User: The target is a NERD domain-containing protein from Deinococcus, with this sequence: MTFFKRLFKPKPVEPELDDPDDTEQEDTPPQPRPIPKGVGDILGEMPDEWLIRENVTIERMSVDYIAVSPYGVFCIFEPAKRGKVTATPRGLYVNGDKIEPLPTDVTGVLKPLRKYLGVPLEPIMVFRDSEIMGSEVGALKIFSPERLKTYLTFKVEYLHSDTELREVLKRINVLLEEAKKWRY
The starting binder is a 72-residue minibinder: HDRIEELRRLLKAGDYERFAELALEYLADYFKTRSGDGSEDVIEWAKKELERALENGSKRQMERFLRIIERQ

In silico complex, binder last:
């Protein structure tokens, strides 16, 4: 439902009102709090050479987003947990609880996916609305959405040819089509 | 910005070494006002990308960096 759509308009706030009726006047304009940006919003803002695939599954394991670009192929995970995130050499903790398994663990999704796609993969885990201490656990990068945007934005080295990228996308599309068959 | 005009001029002139120097200064200044939650690691990744572009002598990568800066 879009009840707050009207209230989110970027209209100037007029603190001086000529209406003498105080009961109809709000002291604070009803502006909704900015909705925290997530991975989907960040990836949607990227230039056209960034091609995004969502909810990719291989061997019953999932990647929330795969971002395919000339500058790299990024596997992005967006867990629902929020709060105090701590990335250490010994592991990833959210609110004091260790998070396992990680996508980069031997039993995780990165190993079979890399083998299947045939290119190096950059794994990134993104926590919304969280206080993040540290930035990586092994090869897994731990970002906020803003950190993700900056990291991807400043990628300038061309790592992949058009031919490689088309093949990677083709293989990702096969995984997506296989997942559709199983949803029945 | 005066820095963006100078970067554009250096790139047009093919002075890639001076371009990279100035671009690194701009990057450091840009992120200085936006650091707050551990952004230092992301800044370091971005510097490495620019240093790699200079190492490769790639005008294409430097043009891309300039376009990124211009959008900020």
């Amino acid at each position: 439902m879009t009840f707050f759509k009207r209230l989110f308009k970027p209209k100037p706030v007029e603190p001086e009102l000529d209406d003498p009726d105080d009961t109809e006047q709000e002291d604070t304009p009803p502006q909704p709090r900015p909705i925290p940006k997530g991975v989907g919003d960040i990836l949607g803002e990227m230039p056209d050479e960034w091609l995004i695939r969502e909810n990719v599954t291989i061997e019953r394991m999932s990647v929330d987003y795969i971002a395919v670009s000339p500058y790299g192929v990024f596997c992005i995970f967006e867990p629902a947990k929020r709060g105090k995130v701590t990335a250490t050499p010994r592991g990833l903790y959210v609110n004091g609880d260790k998070i396992e398994p990680l996508p980069t663990d031997v039993t995780g999704v990165l190993k079979p996916l890399r083998k299947y796609l045939g290119v190096p993969l950059e794994p990134i885990m993104v926590f919304r609305d969280s206080e993040i201490m540290g930035s990586e656990v092994g090869a897994l990068k731990i970002f906020s959405p803003e950190r993700l945007k900056t990291y991807l934005t400043f990628k300038v080295e061309y790592l992949h040819s058009d031919t490689e990228l088309r093949e990677v996308l083709k293989r990702i599309n096969v995984l997506l089509e296989e997942a559709k068959k199983w949803r029945y | 910005h005066d820095r963006i005009e100078e970067l554009r001029r250096l790139l047009k002139a093919g002075d890639y070494e001076r371009f990279a120097e100035l671009a690194l200064e701009y990057l450091a200044d840009y992120f200085k006002t936006r650091s707050g939650d551990g952004s230092e690691d992301v800044i370091e990744w971005a510097k490495k990308e620019l240093e790699r572009a200079l190492e490769n002598g790639s005008k294409r990568q430097m043009e891309r960096f300039l376009r990124i800066i211009e959008r900020q």
How does it sit?

Advisor: Its second, third and fourth helices meet the target. Binder Leu27, Phe31, Ala46, Phe65 and Ile68 gather around target Phe154, Trp45 lies against target Lys141, Phe143 and Tyr151, and Arg64 forms a salt bridge with target Glu49. All structures and binding effects here are computed from a model's assessment of the interface, not measured.

User: What happens when the binder takes Leu7Met, Ser35Phe, Val42Leu and Arg64Lys?

Advisor: The predicted effect is positive, making this variant the incumbent, the best so far. The pose shifts, and Phe35 reaches target Glu146, Arg147 and Thr150, where serine had no steady contact. Leu42 keeps valine's partners, and Met7 stays off the interface. Lys64 retains the salt bridge to target Glu49 and the hydrogen bond to target Tyr71. The added aromatic packing may help, but no mutation is isolated.

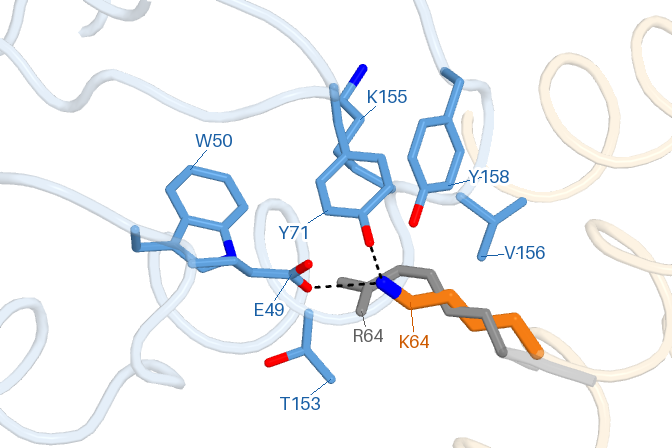
Arg64Lys, with the old side chain gray, the new one orange, and target residues including Glu49, Tyr71 and Val156 blue. Each close-up shows one of several predicted models, with close polar atoms joined by dashes; only those that persist from model to model count as bonds in the text.

User: What about Phe35Ala, Trp45Phe and Arg52Asn?

Advisor: The predicted effect is negative, so the incumbent stays. Ala35 loses the ring's packing, and Asn52 gives up a salt bridge to target Glu157. In a shifted pose, Phe45 leaves target Lys141 and Phe143 for Arg147 and Thr150. Any of these could contribute.

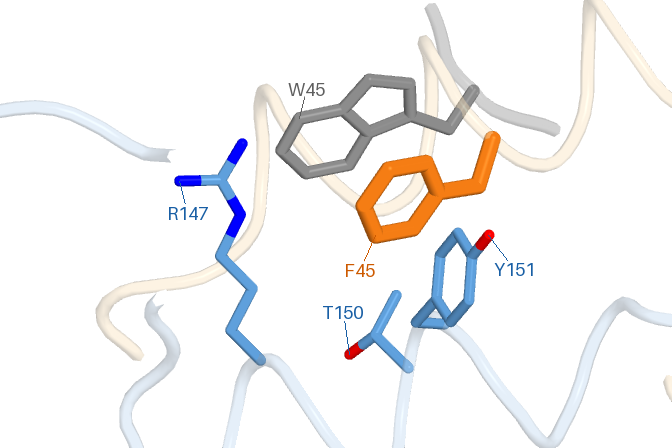
Trp45Phe near target Arg147, Thr150 and Tyr151, with the old binder overlaid on the new pose.

User: And Ile69Ala alone?

Advisor: It has a positive predicted effect and is carried forward. Ile69 only grazed target Phe154, and alanine makes no steady contact. However, binder Tyr26 and Tyr30 now pack against Phe154, with Tyr30 also reaching target Thr150. Removing bulk may let the second helix settle closer.

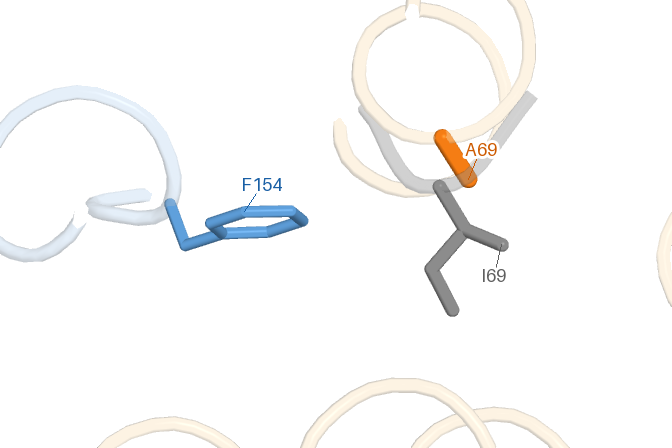
Ile69Ala beside target Phe154.

User: How do Phe31Leu, Phe65Gln and Arg71Ala fare?

Advisor: Their predicted effect is negative, and they are dropped. Leu31 loses target Thr150, while Gln65 and binder Tyr26 both lose target Phe154. Binder position 71 has no steady contact either way. Replacing two aromatic rings, one with a polar amide, plausibly weakens the hydrophobic cluster.

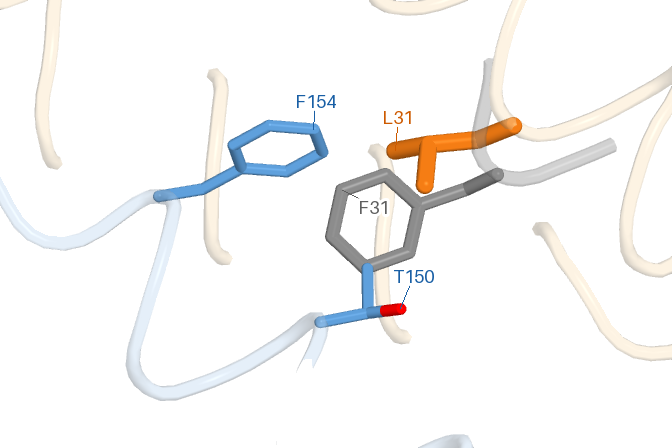
Phe31Leu with target Thr150 and Phe154.

User: What comes of Asp41Glu, Ala53Leu and Arg71Lys?

Advisor: A strongly negative predicted effect, leaving the incumbent in place. Glu41 touches target Ser135 without aspartate's hydrogen bond. Leu53 keeps target Val156 but loses Glu157, and Lys71 remains off the interface. The pose moves and binder Phe31 parts from target Phe154, perhaps because leucine needs more room.

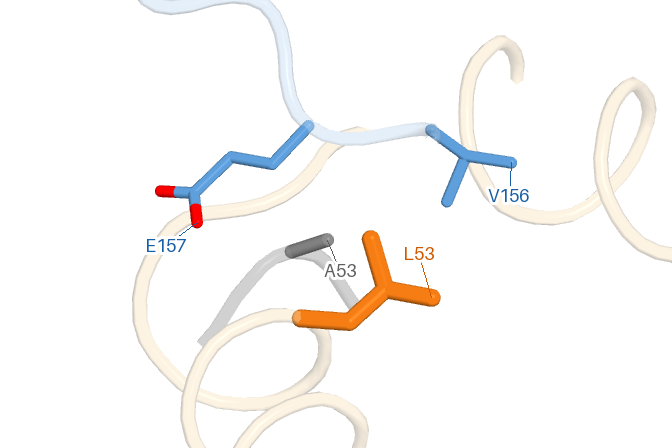
Ala53Leu near target Val156 and Glu157.

User: What does Trp45His do?

Advisor: The predicted effect is positive, and this becomes the incumbent. Tryptophan lay against target Ser135, Glu136, Lys141 and Phe143. Histidine instead packs against and hydrogen-bonds to target Lys141 and Tyr151. A smaller, polar ring may better suit this partly charged surface.

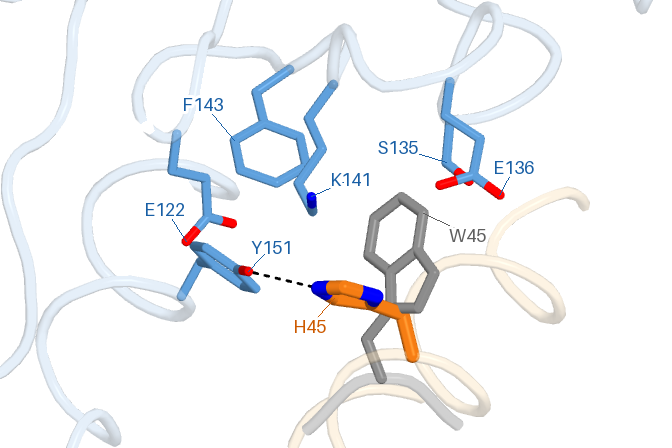
Trp45His among target Ser135, Glu136, Lys141, Phe143 and Tyr151.

User: Suppose the binder takes Phe31Tyr, Glu49Asp and Gln61Asn.

Advisor: Together they have a positive predicted effect and are kept. Tyr31 holds target Thr150 but loses Phe154. Asp49 keeps the salt bridge to target Lys155, shedding a hydrogen bond to target Tyr151 and a close approach to the like-charged target Glu122. Asn61 still hydrogen-bonds to the backbone of target Tyr158, with less packing. Reduced repulsion could help, but contacts are mostly lost, including those of His45 with Tyr151, so the explanation is uncertain.

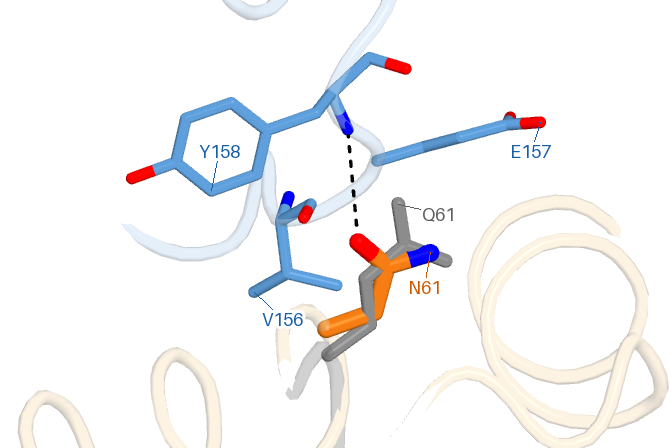
Gln61Asn beside target Val156, Glu157 and Tyr158.

User: And Asn61Ala?

Advisor: Here the predicted effect is positive, giving a new incumbent. The backbone hydrogen bond goes, and alanine packs against target Val156. Binder Asn56 now touches target Glu157, and Arg67 hydrogen-bonds to target Tyr158. A methyl group seems to suit the nonpolar valine while letting neighbours engage the loop.

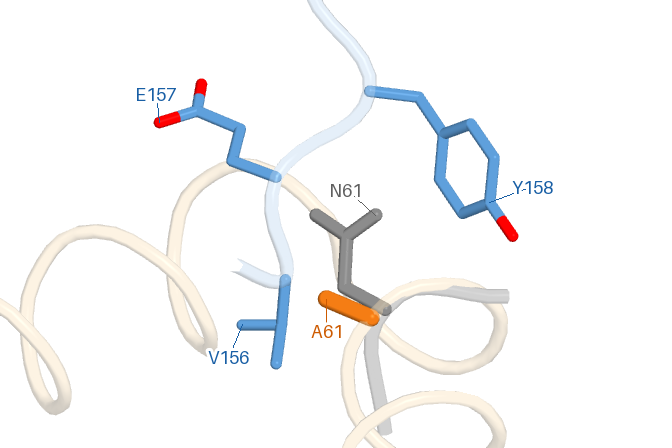
Asn61Ala with target Val156, Glu157 and Tyr158.

User: How about Tyr30Ser, Phe35Leu, Leu42Ala and Arg67Asp?

Advisor: The predicted effect is sharply negative, and none is retained. Ser30 and Leu35 both lose target Thr150, although Ala42 still touches target Arg147. Asp67 loses the hydrogen bond to target Tyr158. The smaller side chains probably cover the target helix less well, but the blame cannot be apportioned.

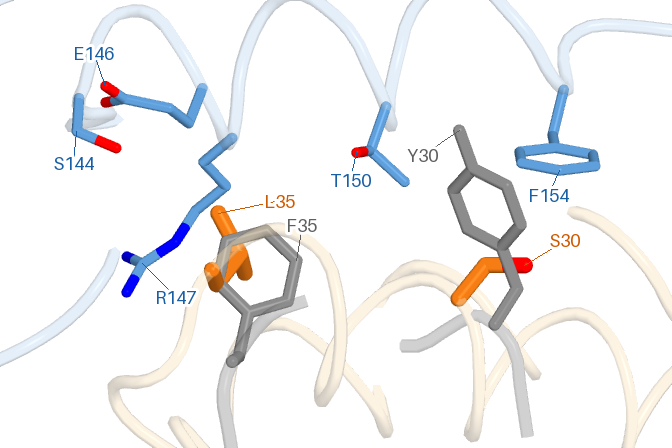
Phe35Leu and Tyr30Ser facing target Glu146, Arg147, Thr150 and Phe154.

User: What about Arg60Asp by itself?

Advisor: Its predicted effect is negative, so arginine stays. Arg60 packs against target Tyr158, whereas aspartate makes no steady contact, and binder Arg67 also loses its hydrogen bond to that tyrosine. A long, positively charged side chain likely suits the aromatic ring better than a short acid.

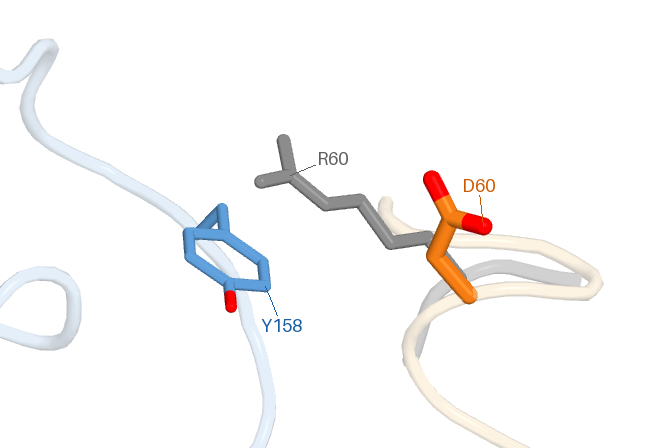
Arg60Asp near target Tyr158.

User: Where do Leu27Ile, Tyr30Met, Asn56Tyr and Arg60Leu lead?

Advisor: To a large negative predicted effect, so the incumbent holds. Ile27, Met30 and Leu60 keep their predecessors' partners, but Tyr56 only brushes target Glu157, losing asparagine's hydrogen bond. Binder Phe65 leaves target Val156, and Arg67 again loses its bond to target Tyr158. A loosened hold on this loop may be part of the cause.

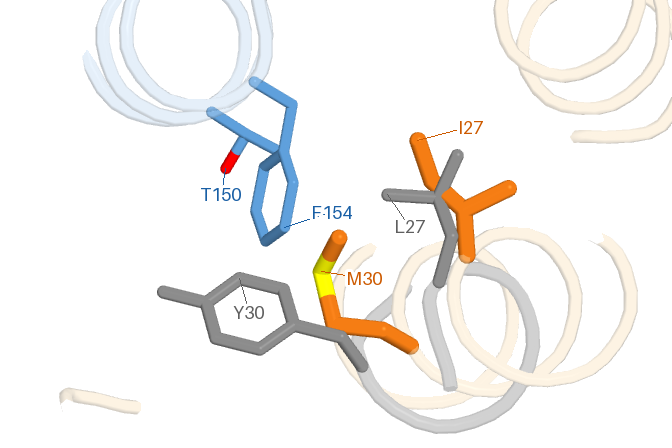
Tyr30Met and Leu27Ile beside target Thr150 and Phe154.

User: And Lys12Ala, Glu21Ala and Ile68Glu?

Advisor: The predicted effect is negative, and the variant is set aside. Binder positions 12 and 21 have no steady target contact before or after. Glu68 touches target Thr153 and Phe154, as isoleucine does, so the contacts don't explain the result. Placing a charge against Phe154 may be costly.

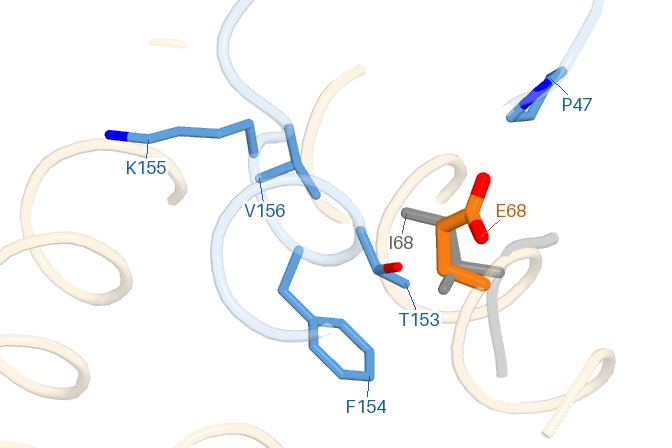
Ile68Glu with target Thr153 and Phe154.

User: What happens with Ala23Phe, Tyr30Lys, Tyr31Leu and Asn56Lys?

Advisor: The predicted effect is strongly negative, and the incumbent remains. The model cannot place this variant reliably, so its contacts are unknown. It replaces both tyrosines that cover target Thr150 and the asparagine bonded to target Glu157. It also adds bulk at binder position 23, previously off the interface, which might disturb the fold.

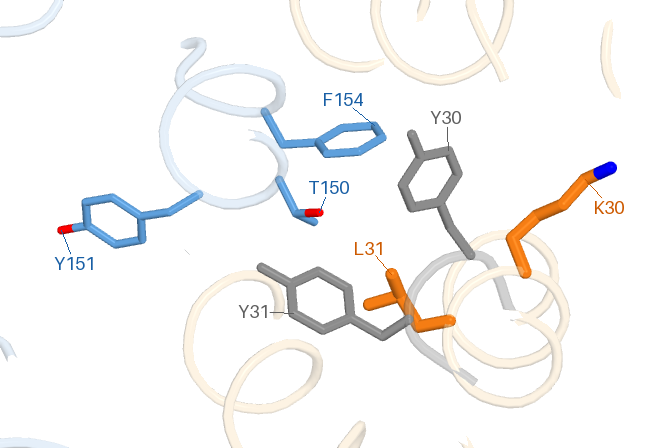
Tyr31Leu and Tyr30Lys near target Thr150, Tyr151 and Phe154, with the variant overlaid on the earlier pose.

User: How does Ala46Ile with Asn56Lys and Ile68Glu do?

Advisor: Its predicted effect is heavily negative, so it is discarded. Ile46 gains contact with target Tyr151, Lys56 swaps a hydrogen bond for a salt bridge with target Glu157, and Glu68 keeps isoleucine's partners. Yet the pose shifts, and binder Lys64 loses its bonds to target Glu49 and Tyr71. The new contacts apparently do not compensate.

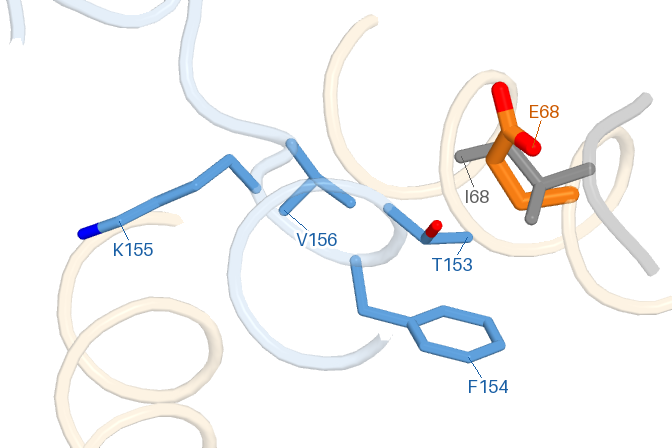
Ile68Glu among target Thr153, Phe154, Lys155 and Val156.

User: What about Ala53Leu alone?

Advisor: The predicted effect is strongly negative, and alanine stays. Both side chains only skim target Val156 and Glu157, but with leucine the pose shifts. Binder Asn56 loses its packing against Glu157, and Arg67 its bond to target Tyr158. Both variants carrying Leu53 move and fare much worse, suggesting little room here.

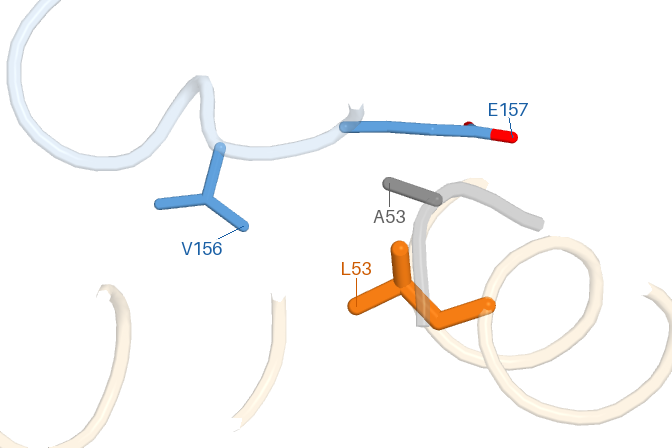
Ala53Leu by target Val156 and Glu157, with the old binder overlaid on the new pose.

User: Which design is best overall?

Advisor: The incumbent established by Asn61Ala, with a confidently modelled interface and far better predicted binding than the start. It carries Leu7Met, Phe31Tyr, Ser35Phe, Val42Leu, Trp45His, Glu49Asp, Gln61Ala, Arg64Lys and Ile69Ala.
Its sequence is: HDRIEEMRRLLKAGDYERFAELALEYLADYYKTRFGDGSEDLIEHAKKDLERALENGSKRAMEKFLRIAERQ

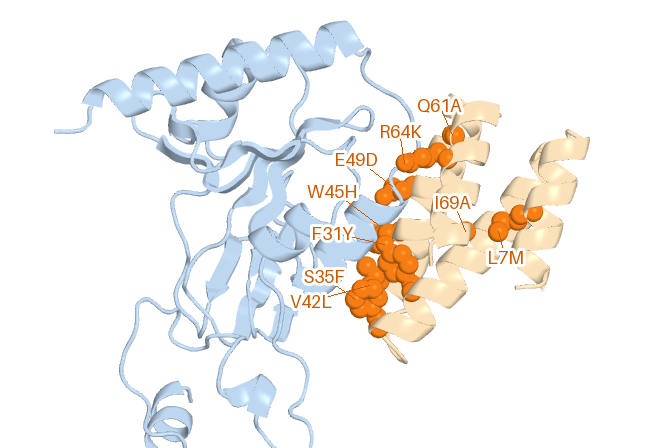
The final complex, target pale blue and binder pale orange, with side chains that differ from the start as orange spheres.

User: What does this target want from a binder?

Advisor: The predictions favor hydrophobic and aromatic cover for its helix. Binder Tyr26, Leu27, Tyr30, Phe65 and Ile68 surround target Phe154, while Tyr30, Tyr31 and Phe35 cover target Thr150, and Phe35 and Leu42 meet target Arg147.

At the edges they favor polar partners: binder Lys64 for target Glu49 and Tyr71, Asn56 for target Glu157, and Arg60 and Arg67 for target Tyr158. Single mutations support alanine at binder positions 53, 61 and 69, and histidine over tryptophan at 45, although His45 has no steady contact in the final model.

They argue against leucine at binder position 53 and aspartate at 60. Less certainly, since these come in combinations, they disfavor glutamate at 68 and removing the aromatic rings at 30, 31, 35 and 65.